Researcher: Which surface does this minibinder cover? It has 72 residues, and its target is a bacterial SMI1/KNR4 family protein, possibly a single domain of it.

Target sequence: MKREILDRIEALGGNISLVEGKSLTEHLCNITFETVLYRKNVDTPWADADDEEPIEGLGDFIDKNIELYKESKEVFFNKLYEKYFILTEEPYGQYFWRGEMFTPFREGSSDFEEWNDMFTNDIYSFKKILGVTDNKVTDFVHLFYGYGYPDCIYVASQDVNTENPTVFATDHEEWFIEIDDEGDLEKYLQGFWTKEELRDYIEHRMDLWL

Starting binder: MSLKKAIINFKADLHIRLSMYGNGLARLREKTGDEEEVLKAAEKMLGFLEKRIERYLKEIEKAAEEERRRKQ

Folding the sequences together gives this model.
């Protein structure tokens, strides 16, 4: 997997110290996070991308702590990080890293036993996935769980582009019936806030306001 | 793995599997109209769910023990 992708994962708060080997599976399944992640530009039922705050409730946090920001930016941002960049289930548009194998088409696996009887292949379309695996049967790596809506965000373990695989998404009720191509992993990971990016965003906005 | 992460992993996987099973059983009923076949599938799914719960409980126990040792 590209060094730039590993560096982005680390910048997002991922622990890459156990990454070894050369397979896509070996890289992704050895990454762990002890923090949630936040998407950029998320449309929600209560907010449009044009009017959204980066994290739900961030505006109120800033308003309540504006004097602290003026007194010490470091204390302000440490307080912000301790509130939002932890493992939390508060409804702030969070994503949780999974990094787990999913093997619904591997005979003899528990996922195969679970999935094979329940989901006939008649109603599933795998054209998008087979397009990135050179028509090979594949396993998957689940990347993320979205809080409150367990949509499946994943890569094919047999993607021919092992350096920068394609990210796929399915609705948690549709599974493989409707498969969305989310672009390559490098681009997809740019869609999350790092602490540094969020700090720069807030400082820029505060400079305009103050 | 932290205890908090182990609990979140459990809740996430349980939610994914319950959604999958509910939709799978509904589709099976629609296709076949066979209540006995749907019941057999549901019983099988409960067996799979039990195995997953046992696995996650072991992970939570391990994480809790590790966290307890860190605090000593």
């Amino acid at each position: 997997m590209k060094r730039e992708i590993l560096d982005r994962i680390e910048a997002l708060g991922g622990n890459i110290s156990l990454v070894e080997g050369k397979s896509l599976t070996e890289h992704l399944c050895n990454i762990t996070f002890e923090t949630v992640l936040y998407r950029k530009n998320v449309d929600t039922p209560w907010a449009d991308a044009d009017d959204e705050e980066p994290i739900e409730g961030l505006g109120d946090f800033i308003d309540k702590n504006i004097e602290l920001y003026k007194e010490s930016k470091e204390v302000f941002f440490n307080k912000l990080y301790e509130k939002y960049f932890i493992l939390t289930e508060e409804p702030y548009g969070q994503y949780f890293w999974r990094g787990e194998m999913f093997t619904p088409f591997r005979e003899g696996s528990s996922d195969f036993e679970e999935w094979n009887d329940m989901f006939t292949n008649d109603i599933y379309s795998f054209k998008k996935i087979l397009g990135v695996t050179d028509n090979k049967v594949t396993d998957f790596v689940h990347l993320f769980y979205g809080y409150g809506y367990p949509d499946c965000i994943y890569v094919a373990s047999q993607d021919v582009n092992t350096e920068n695989p394609t990210v796929f998404a399915t609705d948690h009720e549709e599974w493989f019936i409707e498969i969305d191509d989310e672009g390559d992993l490098e681009k997809y990971l740019q869609g999350f806030w790092t602490k540094e990016e969020l700090r720069d965003y807030i400082e820029h906005r505060m400079d305009l306001w103050l | 793995m932290s205890l908090k992460k182990a609990i979140i992993n459990f809740k996430a996987d349980l939610h994914i599997r319950l959604s999958m099973y509910g939709n799978g059983l509904a589709r099976l009923r629609e296709k076949t109209g066979d209540e006995e076949e749907v019941l057999k599938a549901a019983e099988k799914m409960l067996g799979f769910l039990e195995k997953r719960i046992e696995r996650y409980l072991k992970e939570i126990e391990k994480a809790a023990e590790e966290e307890r040792r860190r605090k000593q």

Modeller: It covers a patch of aromatic and nonpolar target residues, including F96, W115, Y145, P150 and W175, alongside R98 and acidic residues such as E89, E114, D117 and E174. The binder's first helix makes most of the contacts, and its second reaches the target around E114. All structures and outcomes here are computed, so experiments might show different effects on binding.

Researcher: Each round starts from the best design so far, the incumbent. What does A12->P do in the binder's first helix?

Modeller: It underperforms the starting design in silico. A12 rests against target Y145, whereas the proline variant cannot be placed reliably on the target. Proline lacks the backbone NH needed for helical hydrogen bonding, so it probably distorts the main binding helix.

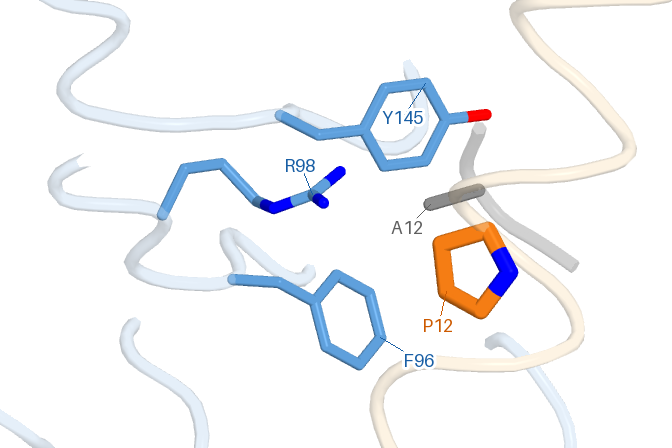
The A12->P swap beside target F96, R98 and Y145, with the old side chain gray, the new one orange and target residues blue. Here and below, any dashes link polar atoms that lie close in one sampled model; only those that persist from model to model count as bonds in the text.

Researcher: What about H15->W and M20->L in the first helix, with L57->M in the second?

Modeller: This combination underperforms in silico. W15 keeps the histidine's contact with target P150, L20 meets target W115 and W175 as methionine does, and position 57 stays off the interface. Elsewhere, binder D13 loses its salt bridge to target R98. That may contribute, but no single swap can be blamed.

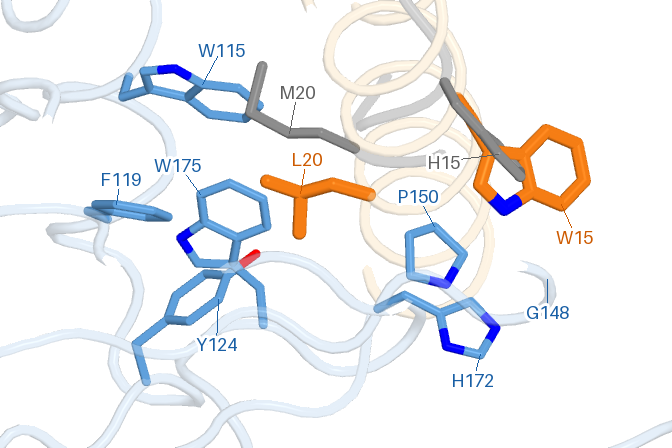
M20->L and H15->W, with target W115, P150 and W175.

Researcher: Round three combines S2->L in the opening loop with K5->V and M20->K in the first helix. How does it fare?

Modeller: The starting design outperforms it in silico. L2 still touches target E34 but loses the serine's hydrogen bond. V5 stays against target L87 but gives up the bond to the W97 backbone. K20 remains against target W115 and W175 and bonds to the H172 backbone. Placing a charge among those rings may cost more than the new bond returns, though the lost bonds could also matter.

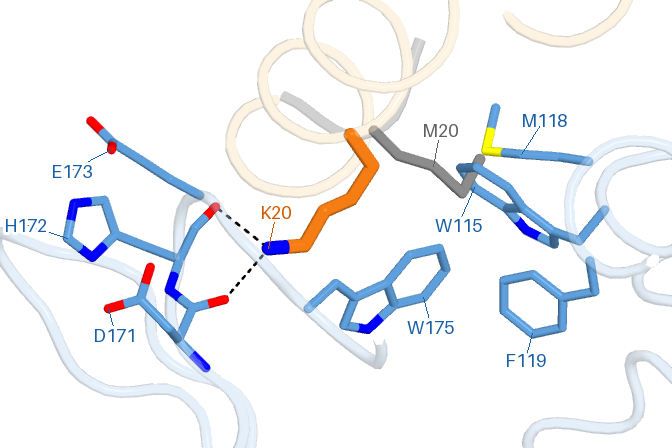
M20->K among target W115, H172 and W175.

Researcher: And S19->Y and K31->L in the first helix, with F48->R in the second?

Modeller: In silico, they underperform the incumbent. Y19 exchanges a hydrogen bond to the target's H172 backbone for contact with Y149, P150 and H172. L31 reaches target I123, where lysine only grazes T120. R48 loses the phenylalanine's contact with target E113 but bonds to the E114 backbone and pairs with D117. These gains may be outweighed elsewhere, since binder S2 loses its bond to target E34 and binder R27 its salt bridge to target E174.

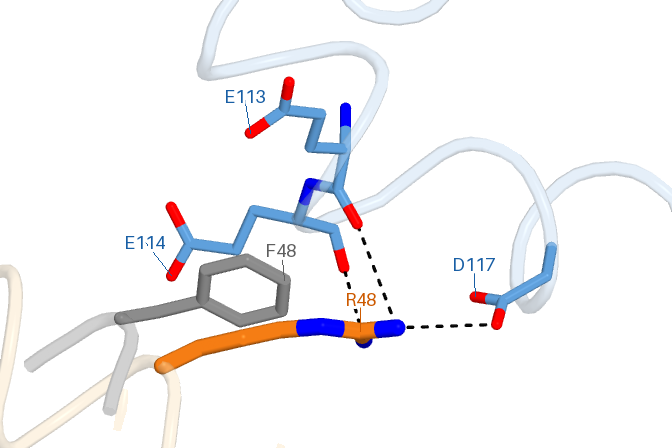
F48->R beside target E113, E114 and D117.

Researcher: What happens with K4->Y, I16->K and N23->Y, all in the first helix?

Modeller: The variant underperforms in silico. Y4 stays against target L87 and Y23 moves from target E173 to W175, each losing a hydrogen bond to the target backbone. Position 16 shifts from target P150 and W175 to H142 and W175. A lysine may be poorly hydrated in that largely nonpolar spot, but its effect is not isolated.

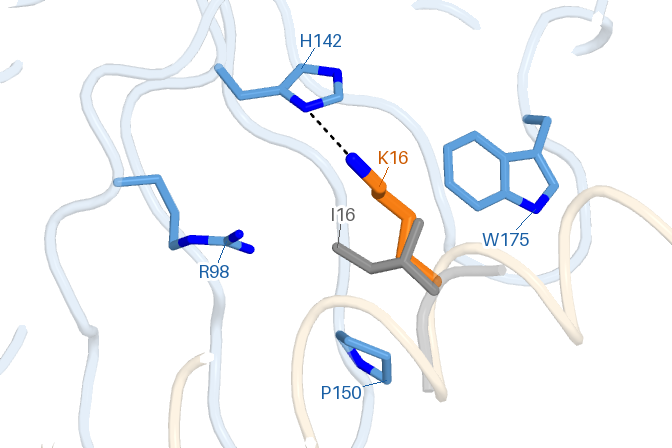
I16->K with target H142, P150 and W175.

Researcher: How do N9->P, D13->E and I16->S do in the same helix?

Modeller: They underperform in silico, and no dependable bound arrangement emerges. In the incumbent, N9 skims target R98 and E100, D13 pairs with target R98, and I16 lies against target P150 and W175. Another proline within the helix is a plausible cause, although the other swaps may contribute.

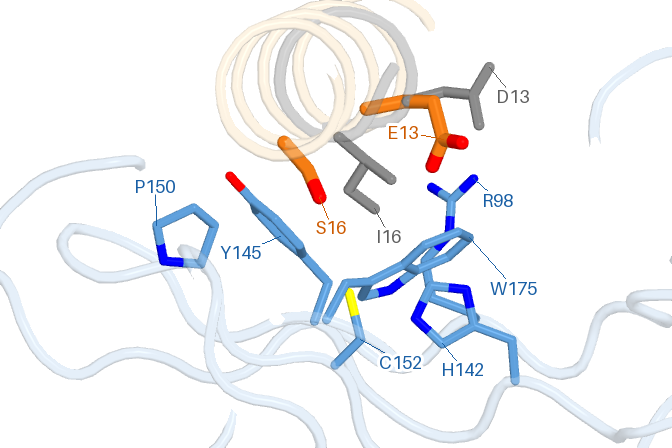
I16->S and D13->E near target R98, P150 and W175.

Researcher: Round seven has S2->A in the loop, plus K11->F and R27->K in the first helix. What is the result?

Modeller: The incumbent outperforms it in silico, and the variant's placement is uncertain. Originally, S2 hydrogen-bonds to target E34, while K11 and R27 form salt bridges to target E89 and E174. Alanine and phenylalanine cannot make those polar links, and lysine keeps arginine's charge with less reach. Poorer pairing with the acidic surface is a reasonable guess.

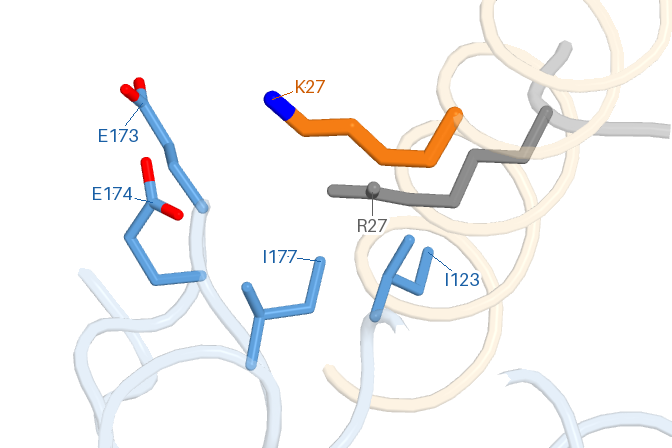
R27->K near target E173, E174 and I177.

Researcher: What if H15->W and M20->L come with G24->Q, also in the first helix?

Modeller: This set outperforms the starting design in silico, and all three swaps enter the new incumbent. W15 reaches target Y149 as well as P150, and L20 preserves contact with target W115 and W175. Glycine hardly reaches target M118, but Q24 lies against it and hydrogen-bonds to target Y124. Glutamine also favors a helix more than glycine does. Comparison with round two points toward Q24, although that round also carries L57->M.

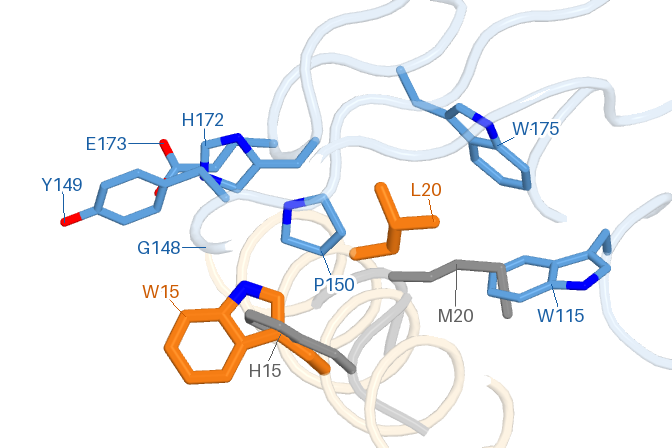
M20->L and H15->W, with target W115, Y149, P150 and W175.

Researcher: Then what does L57->M do alone?

Modeller: It roughly matches the incumbent in silico and is not kept. Neither side chain at this second-helix position engages the target consistently. This supports the inference that Q24 explains the difference between rounds two and eight, without showing whether W15 or L20 helps.

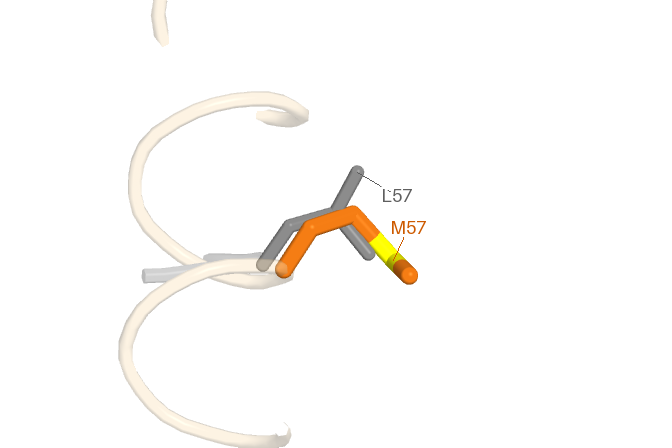
L57->M, with no target residue close enough to draw.

Researcher: And N9->H alone, in the first helix?

Modeller: The two designs are about level in silico, so N9 stays. Histidine keeps the contact with target R98 and adds a hydrogen bond to target Y145, while binder K5 gains a salt bridge to target E34. However, binder S19 loses its bond to the target's H172 backbone, so gains and losses may cancel.

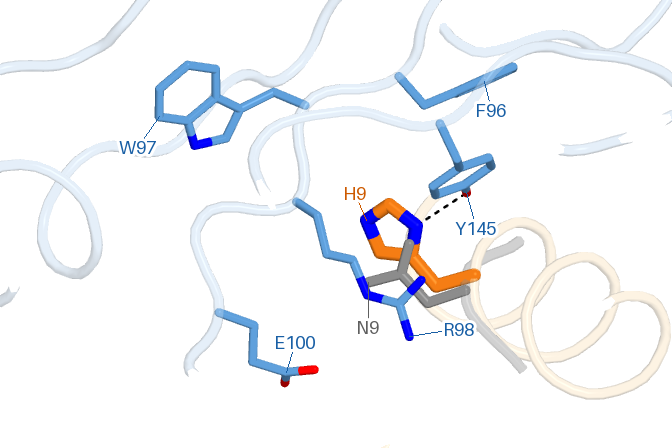
N9->H beside target R98 and Y145.

Researcher: How does I16->T compare?

Modeller: It makes little difference in silico, and I16 remains. Isoleucine sits against target P150 and C152, which the smaller, more polar threonine only brushes. Those contacts seem dispensable here, so lost packing at position 16 need not explain the rounds containing lysine or serine there.

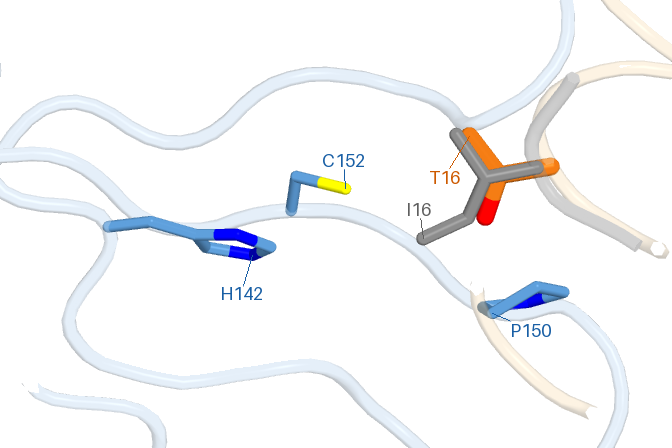
I16->T near target H142, P150 and C152.

Researcher: What comes of N9->Y, Y21->D and N23->H along the first helix?

Modeller: Together they underperform in silico. Y9 stays against target R98 and adds a bond to the W97 backbone, and H23, like asparagine, touches and hydrogen-bonds to target E173. D21 loses both the tyrosine's bond to target E114 and its contact with W115. Replacing that ring with a negative charge near an acidic patch is a likely cost. Binder R52 also loses its salt bridge to target D111.

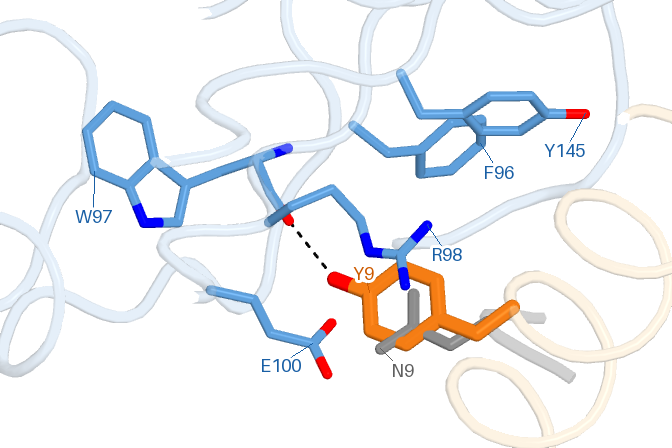
N9->Y beside target W97 and R98.

Researcher: What about S19->F in the first helix, with R52->E and E59->A in the second?

Modeller: The variant outperforms the incumbent in silico, and all three swaps carry forward. F19 trades the serine's backbone bond for ring contacts with target Y149, P150 and H172, and binder I16 gains contact with target Y145. E52 gives up the arginine's salt bridges to target D111 and E114, while position 59 has no lasting contact either way. The added nonpolar packing may be responsible, but Y19 reaches the same residues in round four, so a ring there does not guarantee a gain.

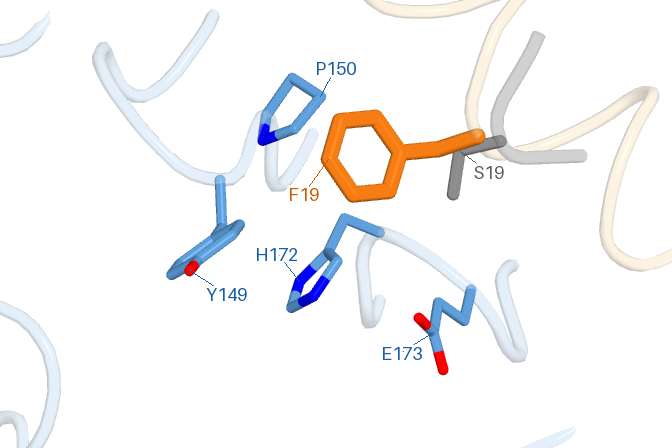
S19->F with target Y149, P150 and H172.

Researcher: What does Y56->H do in the second helix?

Modeller: In silico it outperforms the incumbent and takes its place. Neither residue holds a consistent contact with the target, so the interface does not explain the gain.

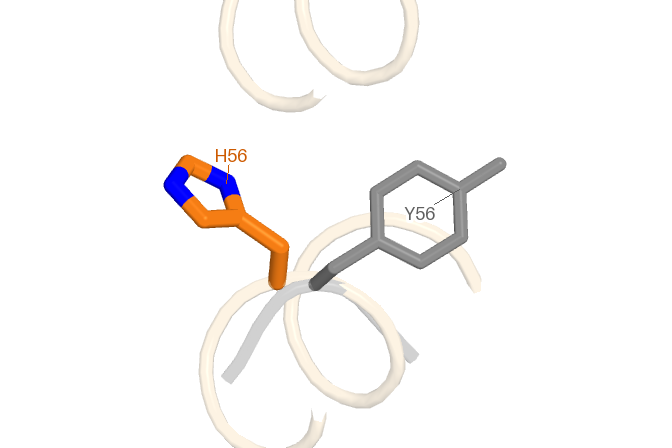
Y56->H, with no target residue near enough to show.

Researcher: And D13->E and Q24->V in the first helix, with F48->E in the second?

Modeller: They underperform by a wide margin in silico and are dropped. E13, like aspartate, pairs with target R98 while lying near the similarly charged E100. V24 loses the hydrogen bond to target Y124 and scarcely reaches M118. E48 loses contact with target E113 and sets a carboxylate against E114. Both charge repulsion and the loss of Q24 are plausible costs, but they cannot be separated.

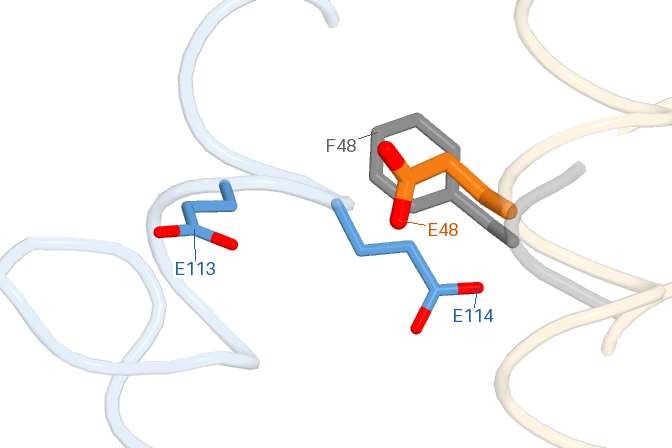
F48->E beside target E113 and E114.

Researcher: Which design is best overall?

Modeller: The one carrying H15->W, S19->F, M20->L, G24->Q, R52->E, Y56->H and E59->A. It far outperforms the start in silico, and its interface is predicted with confidence.

Final binder: MSLKKAIINFKADLWIRLFLYGNQLARLREKTGDEEEVLKAAEKMLGFLEKEIERHLKAIEKAAEEERRRKQ

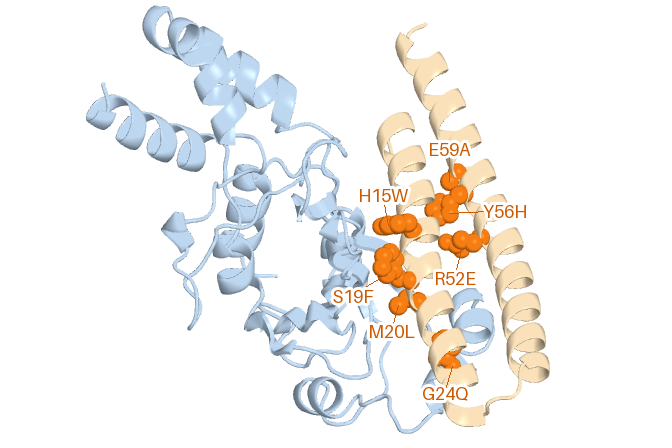
The whole final complex, with the target pale blue, the binder pale orange and side chains that differ from the start as orange spheres.

Researcher: So what does this target want from a binder?

Modeller: The predictions favor an unbroken first helix with a nonpolar face. Binder I8 meets target L87 and F96, a small A12 meets target Y145, the rings of W15 and F19 cover the target loop around P150, and L20 meets target W115 and W175. Position 16 accepts isoleucine or threonine. Side chains that both pack and hydrogen-bond appear useful at binder Y21, facing target E114 and W115, and Q24, facing target M118 and Y124.

Around that face, the favored design pairs binder K11, R17, R27 and K44 with target E89, E114, E174 and D117, respectively, and binder D13 with target R98. Not every salt bridge is needed, since those of binder R52 disappear in a round that improves the design. The predictions argue against proline in the first helix and, more tentatively because the swaps come in groups, against lysine at binder positions 16 or 20, valine at 24, and acidic side chains at 21 or 48.